Side-chain preferences of a nanobody modelled against HypA

An isoleucine in the last strand of HypA lies at the centre of the site considered here, with a helix to one side and charged residues flanking it in sequence. The target is this hydrogenase maturation nickel metallochaperone from Bacillota, possibly a single domain of it, and the binder is a nanobody. All structures and binding outcomes below are computer predictions, not measurements.

Target sequence: MHEGAVCTEIIDIVSRAAAANDIRKVDEIILSVGPYSCLNPGQLNFYFEVAREGTCMAQASILVERDEALTGVSQMYIREIRGE

Starting nanobody: QVQLVETGGGLVQAGGSLRLSCAASGNISSFNSMGWYRQAPGKQRELVAAIKSDGSIEYADSVQGRFTISRDNAKNAVYLQMNSLTPEDTAVYFCNARKVKKGKRFRIGWYWGQGTQVTVSS

Predicted structure:
Amino acid sequence: MHEGAVCTEIIDIVSRAAAANDIRKVDEIILSVGPYSCLNPGQLNFYFEVAREGTCMAQASILVERDEALTGVSQMYIREIRGE
Amino acid sequence: QVQLVETGGGLVQAGGSLRLSCAASGNISSFNSMGWYRQAPGKQRELVAAIKSDGSIEYADSVQGRFTISRDNAKNAVYLQMNSLTPEDTAVYFCNARKVKKGKRFRIGWYWGQGTQVTVSS
Repeated sequence: MHEGAVCTEIIDIVSRAAAANDIRKVDEIILSVGPYSCLNPGQLNFYFEVAREGTCMAQASILVERDEALTGVSQMYIREIRGE
Repeated sequence: QVQLVETGGGLVQAGGSLRLSCAASGNISSFNSMGWYRQAPGKQRELVAAIKSDGSIEYADSVQGRFTISRDNAKNAVYLQMNSLTPEDTAVYFCNARKVKKGKRFRIGWYWGQGTQVTVSS
């Protein structure tokens, strides 16, 4: 699993969702991750803090939550975003 | 707590058809959209089709004209009719529901099923 690629996907998904709903500022992104994922939250946030600049997510943080129901290798998804 | 359960996947020959079903444990009329995403090995999860609460429908370009999404509120279910299948349609197909709450603070939630495998052989 490459955290940079995951970060790019997160930005794409959130940007499209925000645009579709006329949302200008996202402040929280909740990512659900399975127990068998090798995702490193620290490395993900490292990429995100650089890539988020100039986006509606510029002030956002990614919160990683475990979801035991995600039994596939490297399974993850955006569960929720929040903002103003 | 929303649960989504997909059925109808399987193995099919190229040119064939499959119908996927997604049963929801909650009232599907409360969602802003429901639909289908797919993920092939080594690829990102991509939108296939979505139907919004107002009845409007969106398809990925790659499935336009071959796939049809429909909703049955009485059965609390969403369906995907897949025709003219090709090996490129091989993927795990996920049912998805999206709920948007707007107010002083917005929230957008995504709810996912566990997925059903669709394999299209040449």

Numbering is sequential along each chain, without an antibody scheme. HypA ends at residue 84, so all higher numbers belong to the nanobody. Initially, the nanobody's CDR3 loop pairs with the target strand through backbone hydrogen bonds from Phe106 to Gly83, Ile108 to the central Ile81, and Trp110 to Arg79. Every mutation falls in CDR3, and each step is compared with the parent sequence, the best design up to that point.

The first step changes Ile108 to Trp. The isoleucine packs between the target's helix and strand, against Ala17, Asn21, Ile23 and Ile81. Predicted affinity is far lower, and no reliable binding arrangement emerges. An indole is probably too bulky for this space.

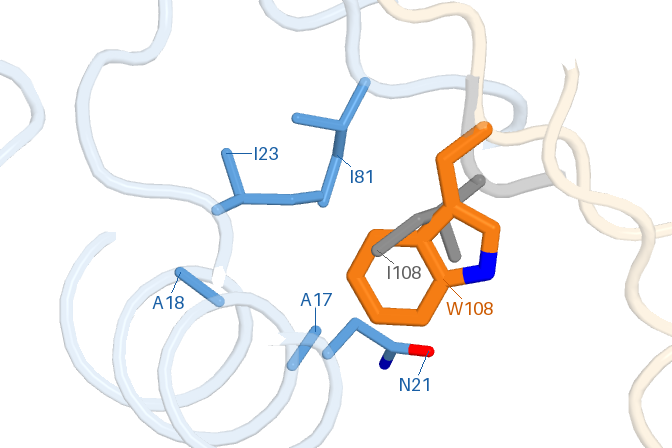
Ile108 to Trp near target Ala17, Asn21, Ile23 and Ile81, with the old side chain gray, the new one orange and target residues blue. Each close-up shows one of several predicted models, with close polar atoms joined by dashes; the description keeps to bonds found in a majority of the models.

Arg105, which forms a salt bridge with target Asp27 and rests on Gly83, is next changed to Tyr. The variant scores below the parent sequence. Tyrosine lies against Glu84 instead, and the lost charge pair is the likely cost.

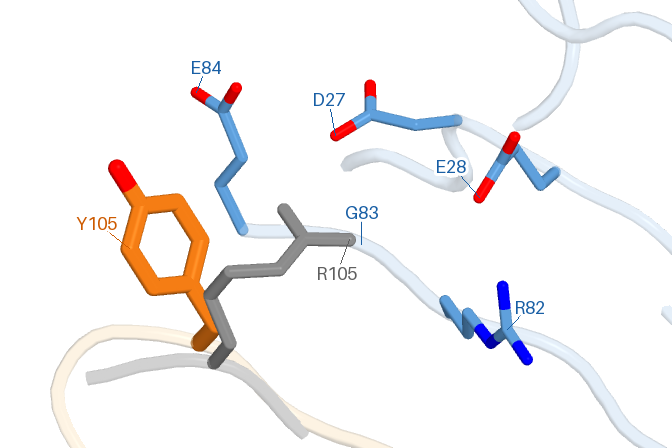
Arg105 to Tyr near target Asp27, Gly83 and Glu84.

The following step combines Arg105 to Gln with Ile108 to Tyr, altering both the partner of Asp27 and the residue beside Ile81. The predicted effect is negative. Glutamine only grazes Gly83, while tyrosine keeps the backbone bond and most of the packing but misses Ile23. Phe106 also leaves target Val26. Either mutation could be responsible.

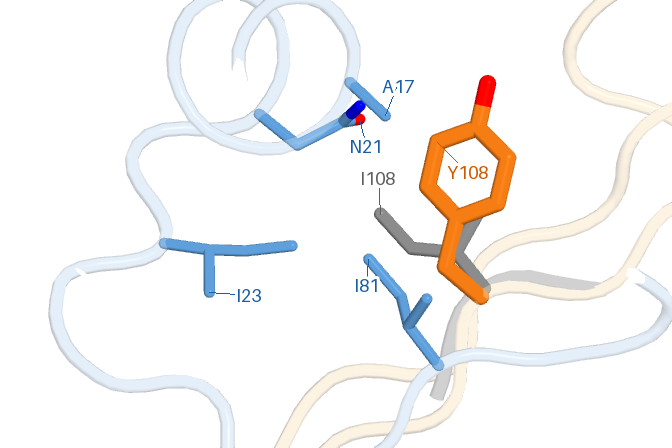
Ile108 to Tyr, one mutation of the pair, near target Ala17, Asn21 and Ile81.

Phe106 to Val is then paired with Arg107 to Gly. The phenyl ring spans target Ile23, Lys25, Val26 and the stretch from Ile81 to Glu84, while the arginine pairs with Glu80 and lies close to the similarly charged Arg82. This design ranks far worse, with no dependable placement on HypA. Reduced packing and a more flexible backbone may both contribute.

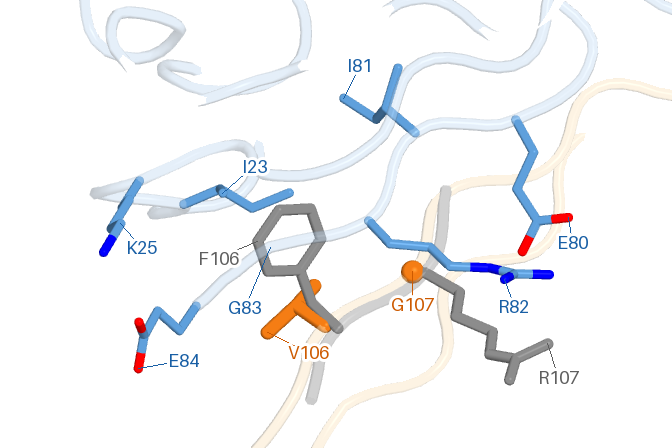
Phe106 to Val and Arg107 to Gly near target Ile23, Glu80, Ile81 and Arg82.

Val100 rests against Asn21 at the end of the target helix, and the next mutation is Val100 to Tyr. The predicted effect is strongly negative. The complex becomes uncertain, perhaps because the ring crowds the helix or reshapes CDR3.

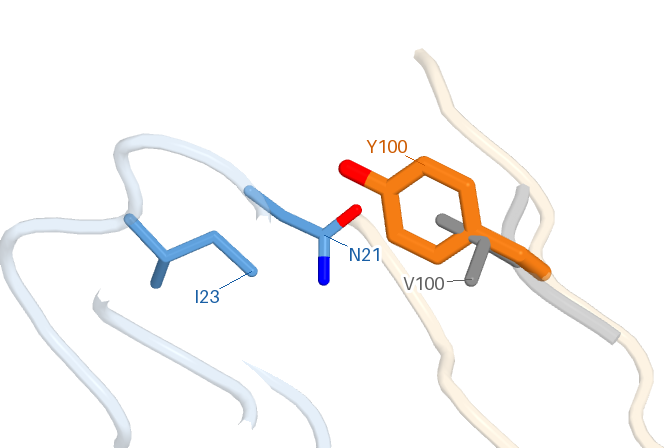
Val100 to Tyr near target Asn21 and Ile23.

Phe106 to Lys replaces the broadly packed ring between Ile23 and the target's C-terminus. Predicted affinity is about unchanged, and the parent sequence is retained. Lysine keeps the Ile23 contact and the Gly83 backbone bond and adds a hydrogen bond to the backbone of target Asp22, although Lys102 loses its bond to Asn21. The new polar contact may offset the lost packing.

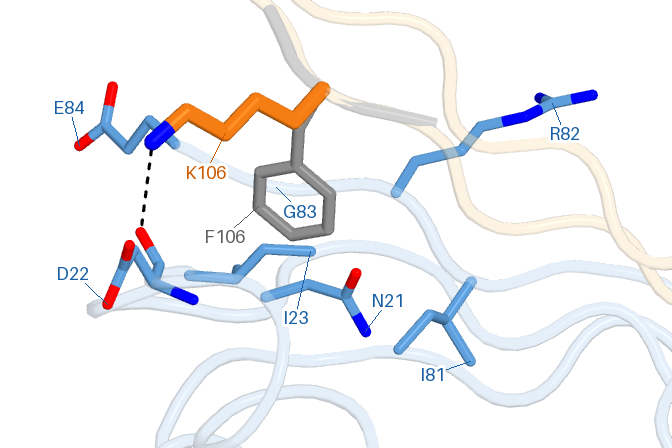
Phe106 to Lys near target Asp22, Ile23 and Gly83.

Lys104 to Leu and Ile108 to Leu are introduced together. The lysine only brushes target Gly83 and Glu84, whereas the isoleucine sits between helix and strand. The pair scores far below the parent sequence and yields no trustworthy complex. The original contacts do not explain so large a change.

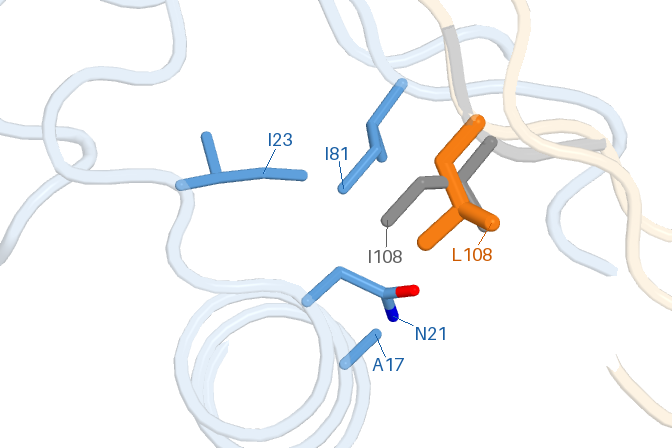
Ile108 to Leu, one mutation of the pair, near target Ala17, Asn21, Ile23 and Ile81.

Trp110 to Arg exchanges a ring that covers target Ala17, Ile78, Glu80 and Ile81. Predicted affinity is lower. The backbone bond to Arg79 survives and Arg105 gains one to the Gly83 backbone, but the ring's packing disappears and Ile108 separates from Ala17. This largely nonpolar patch appears to suit a broad hydrophobic group.

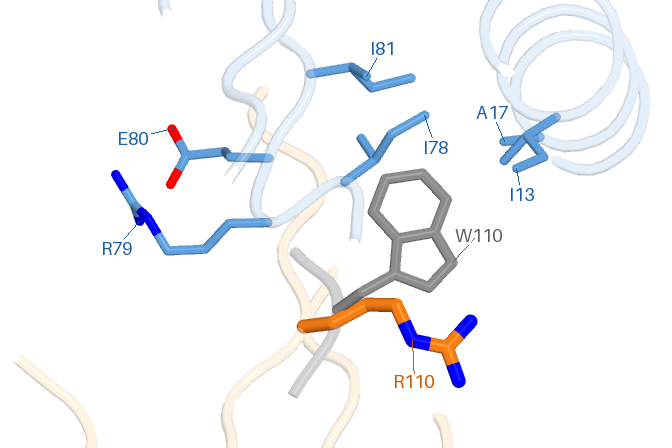
Trp110 to Arg near target Ala17, Ile78, Arg79 and Ile81.

Gly109, in only marginal contact with target Arg79 and Glu80, is changed to Pro. The design ranks worse. Proline packs on Glu80, and the nanobody's Gln39, Arg45 and Glu58 find partners in target Ser74 and Arg16. However, Lys102 loses its bond to Asn21 and Ile108 leaves Ala17, suggesting that the rigid backbone pulls CDR3 out of position.

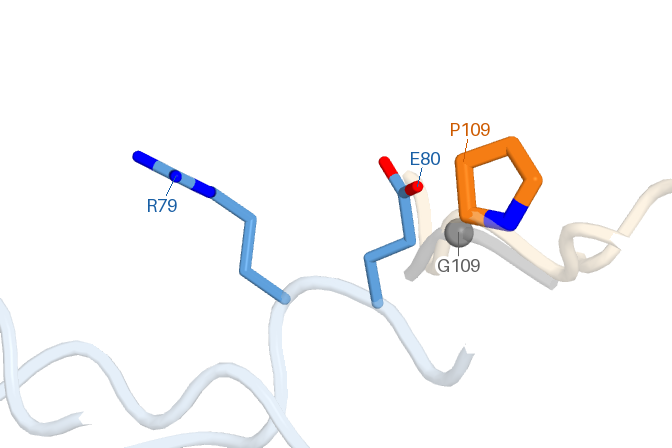
Gly109 to Pro near target Arg79 and Glu80.

Val100 to Asn revisits the small nonpolar contact with Asn21. It scores below the parent sequence. Asn100 hydrogen-bonds to Asn21, Lys101 pairs with Glu80 and Trp110 reaches target Ile13, but Lys102 gives up its Asn21 bond and Phe106 loses Val26 and Arg82. As with tyrosine, replacing the valine may disturb the loop's shape.

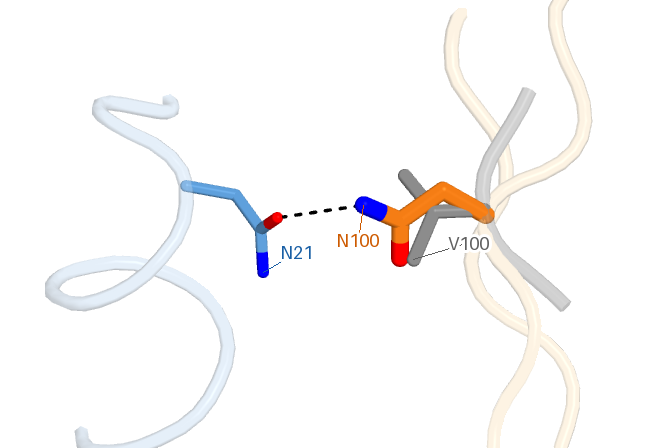
Val100 to Asn beside target Asn21.

Arg105 to Thr and Trp110 to Gly together replace the partner of Asp27 and the ring over Ile78 and Ile81. Predicted affinity is much lower, and the binding geometry is unresolved. Earlier single mutations at both positions were unfavourable, so both losses plausibly matter.

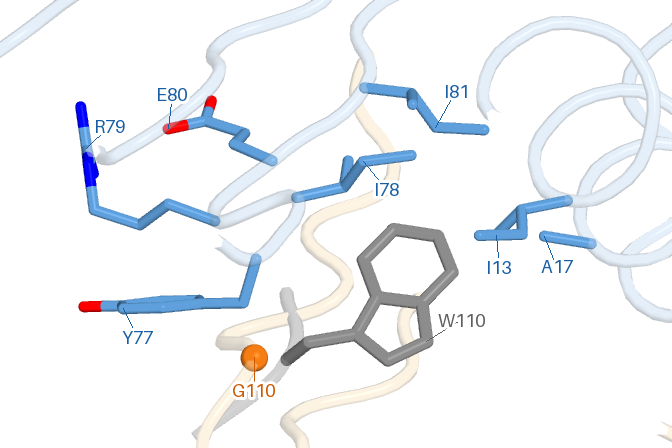
Trp110 to Gly, one mutation of the pair, near target Ala17, Ile78 and Ile81.

Arg107 to Leu concerns the residue that forms a salt bridge with Glu80 while lying beside Arg82. The predicted effect is positive, and this variant becomes the parent sequence. Leucine still packs on both residues. Tyr111 now rests on Arg79 and hydrogen-bonds to Glu80, Arg105 bonds to the Gly83 backbone, and Trp110 leaves Glu80. Relief of repulsion from Arg82, with Glu80 finding another partner, probably outweighs the lost salt bridge.

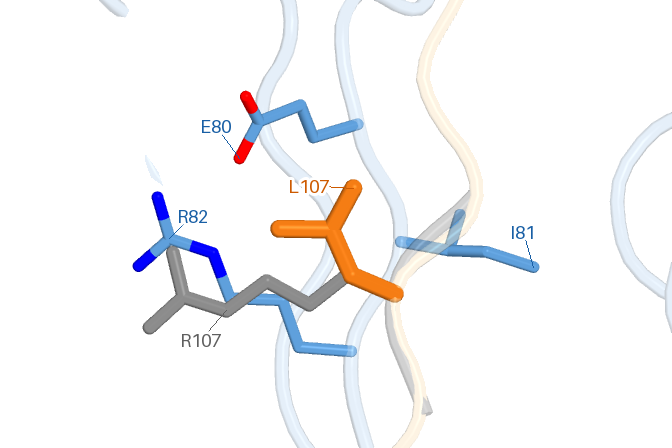
Arg107 to Leu near target Glu80 and Arg82.

Arg105 to Glu is next combined with Leu107 to His. In this parent, the arginine pairs with both target Asp27 and Glu28, and the leucine lies across Glu80 and Arg82. The result ranks far worse and lacks a credible docked structure. A carboxylate facing an acidic patch is a likely cause, although histidine's share is unknown.

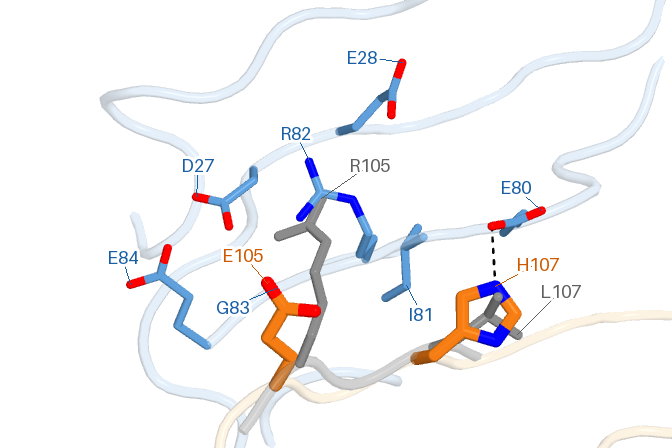
Arg105 to Glu and Leu107 to His near target Asp27, Glu28, Glu80 and Arg82.

Phe106 to Tyr and Tyr111 to Phe add a hydroxyl to the ring beside Ile23 and Val26 and remove the one bonded to Glu80. The predicted effect is strongly negative, with no settled arrangement of the chains. Crowding at 106 or the missing bond at 111 could account for it.

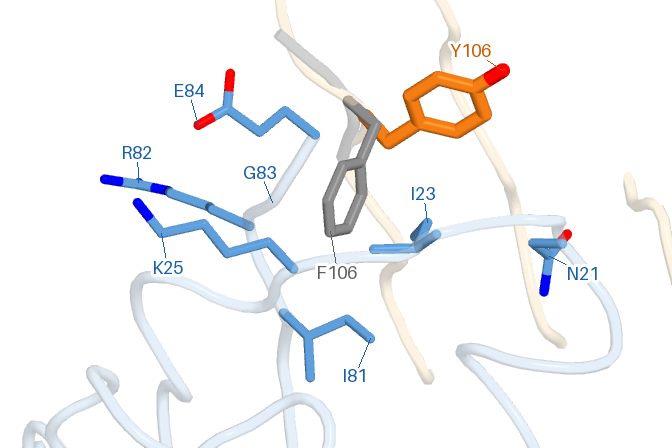
Phe106 to Tyr, one mutation of the pair, near target Ile23, Lys25 and Gly83.

Ile108 to Leu is now made alone, at the position touching Ala17, Asn21, Ile23 and Ile81. It scores level with the parent sequence and is not retained. Leucine preserves all these contacts and the backbone bond, as befits its similar size and chemistry. This points to Lys104 to Leu as the costly half of the earlier pair, though the parent has since changed.

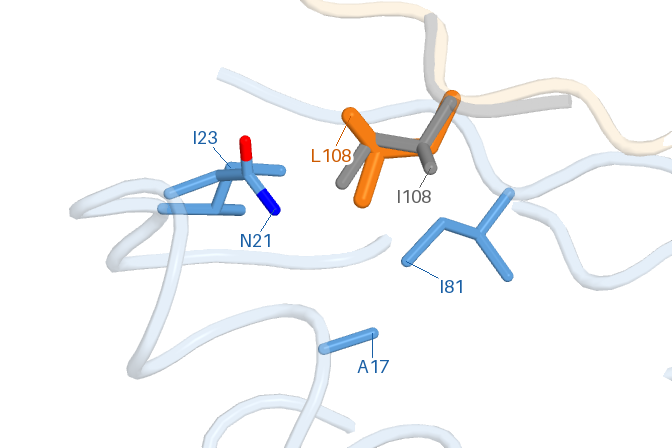
Ile108 to Leu near target Ala17, Asn21, Ile23 and Ile81.

Gly109 to Arg places a side chain where glycine scarcely reaches Arg79 and Glu80. Predicted affinity is higher, and the mutation is carried forward. Arg109 forms a salt bridge with Glu80 and the nanobody shifts, bringing its framework Tyr37 onto target Ile13 and its Gln44 and Arg45 onto target Glu9. Arg105 loses its Gly83 hydrogen bond, Ile108 leaves Asn21 and Tyr111 leaves Arg79. The charge pair and the wider interface probably both help.

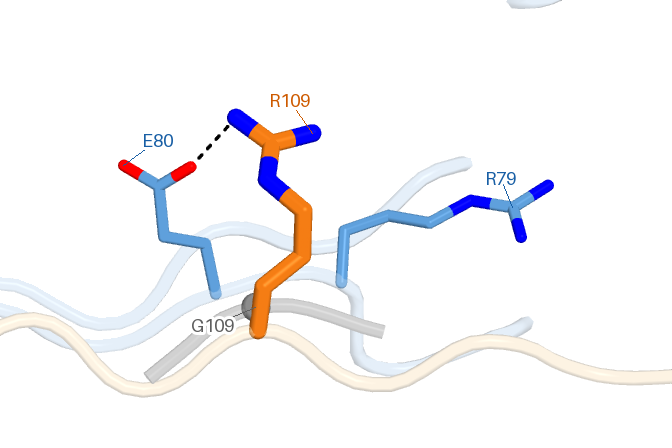
Gly109 to Arg near target Arg79 and Glu80.

Lys102 to Thr is then joined with Ile108 to Leu. The lysine packs on Asn21 and bonds to its backbone, while the isoleucine touches Ala17, Ile23 and Ile81. The design scores far below the parent sequence. Threonine makes no lasting contact, leucine keeps only Ile81, and the new framework contacts vanish, although Arg109 packs closer to Glu80. Since leucine was previously neutral, the lost Asn21 bond is the likelier cause.

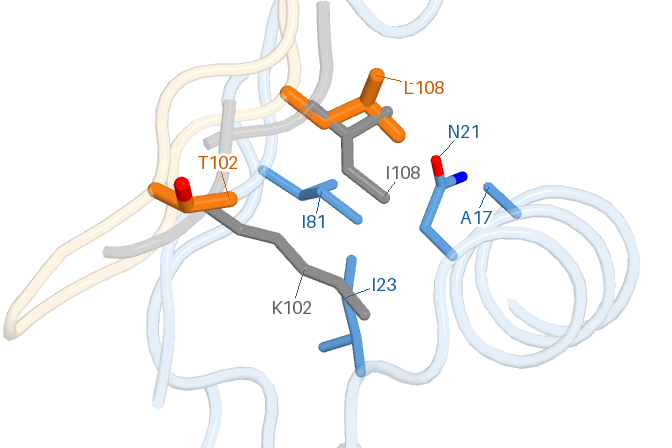
Ile108 to Leu and Lys102 to Thr near target Ala17, Asn21, Ile23 and Ile81.

Phe106 to Ile alters the ring that now covers Ile23, Val26 and Ile81 through Glu84. Predicted affinity is far lower. Isoleucine retains only Ile23 and the Gly83 backbone bond, and although Ile108 regains Asn21, the framework lets go of Glu9 and Ile13. A short branched chain seems to offer neither the coverage of phenylalanine nor the compensating hydrogen bond of lysine.

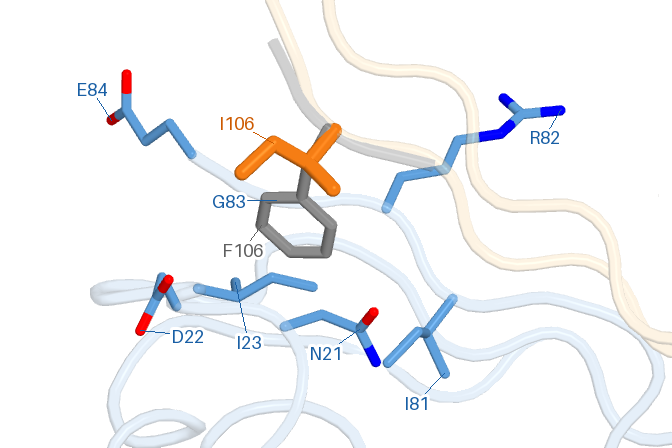
Phe106 to Ile near target Ile23, Ile81 and Gly83.

Arg98 to Gln accompanies Ile108 to Leu in the next step. Both original residues touch target Ala17, and the isoleucine also meets Ile23 and Ile81. The pair ranks better, and both mutations are kept. Glutamine only skims Ala17 and Asn21, leucine holds Ile81 and its backbone bond, Val100 leaves Asn21, and Trp110 gains target Val14. A smaller, neutral residue at 98 may let the tryptophan settle against the helix, but neither mutation is isolated in this parent.

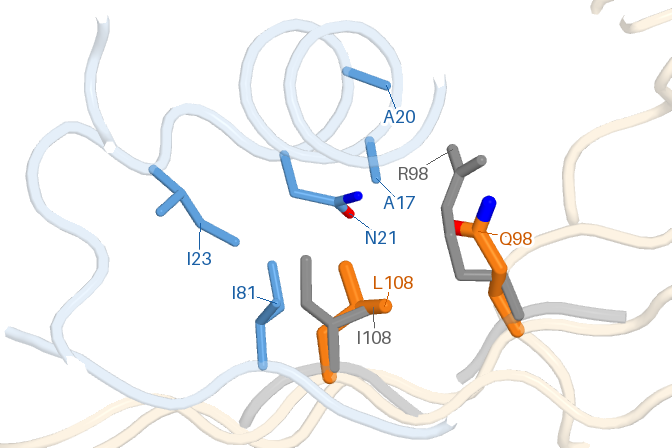
Ile108 to Leu and Arg98 to Gln near target Ala17, Ala20, Asn21 and Ile81.

This design is the best overall. It carries Arg98 to Gln, Arg107 to Leu, Ile108 to Leu and Gly109 to Arg, and ranks far better than the starting nanobody, with a confidently predicted interface.

Final nanobody: QVQLVETGGGLVQAGGSLRLSCAASGNISSFNSMGWYRQAPGKQRELVAAIKSDGSIEYADSVQGRFTISRDNAKNAVYLQMNSLTPEDTAVYFCNAQKVKKGKRFLLRWYWGQGTQVTVSS

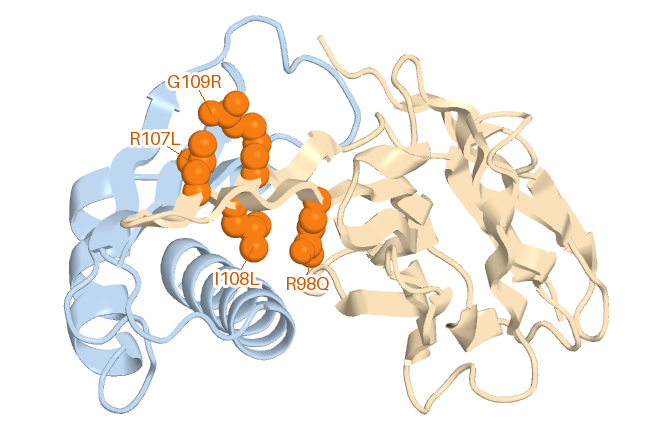
The whole final complex, with HypA pale blue, the nanobody pale orange and side chains that differ from the start as orange spheres.

The predictions favour a CDR3 that pairs with the backbone of target Arg79, Ile81 and Gly83 and directs hydrophobic side chains towards the neighbouring surface. These are Phe at 106, though Lys is tolerated in the starting design, Ile or Leu at 108, and Trp at 110 over target Ile13, Val14, Ala17 and Ile78. Arg at 105 suits Asp27, Arg at 109 suits Glu80, and neutral Leu at 107 is preferred beside Arg82. Near Asn21, Val100 and Lys102 are best retained, with Gln98 favoured in combination with Leu108. The rest of the nanobody extends the interface to target Glu9, Asp12, Ile13, Arg16, Ser74 and Tyr77. The predictions disfavour bulky rings at 100 and 108, a short branched chain at 106, proline at 109, and loss of either the positive charge at 105 or the indole at 110.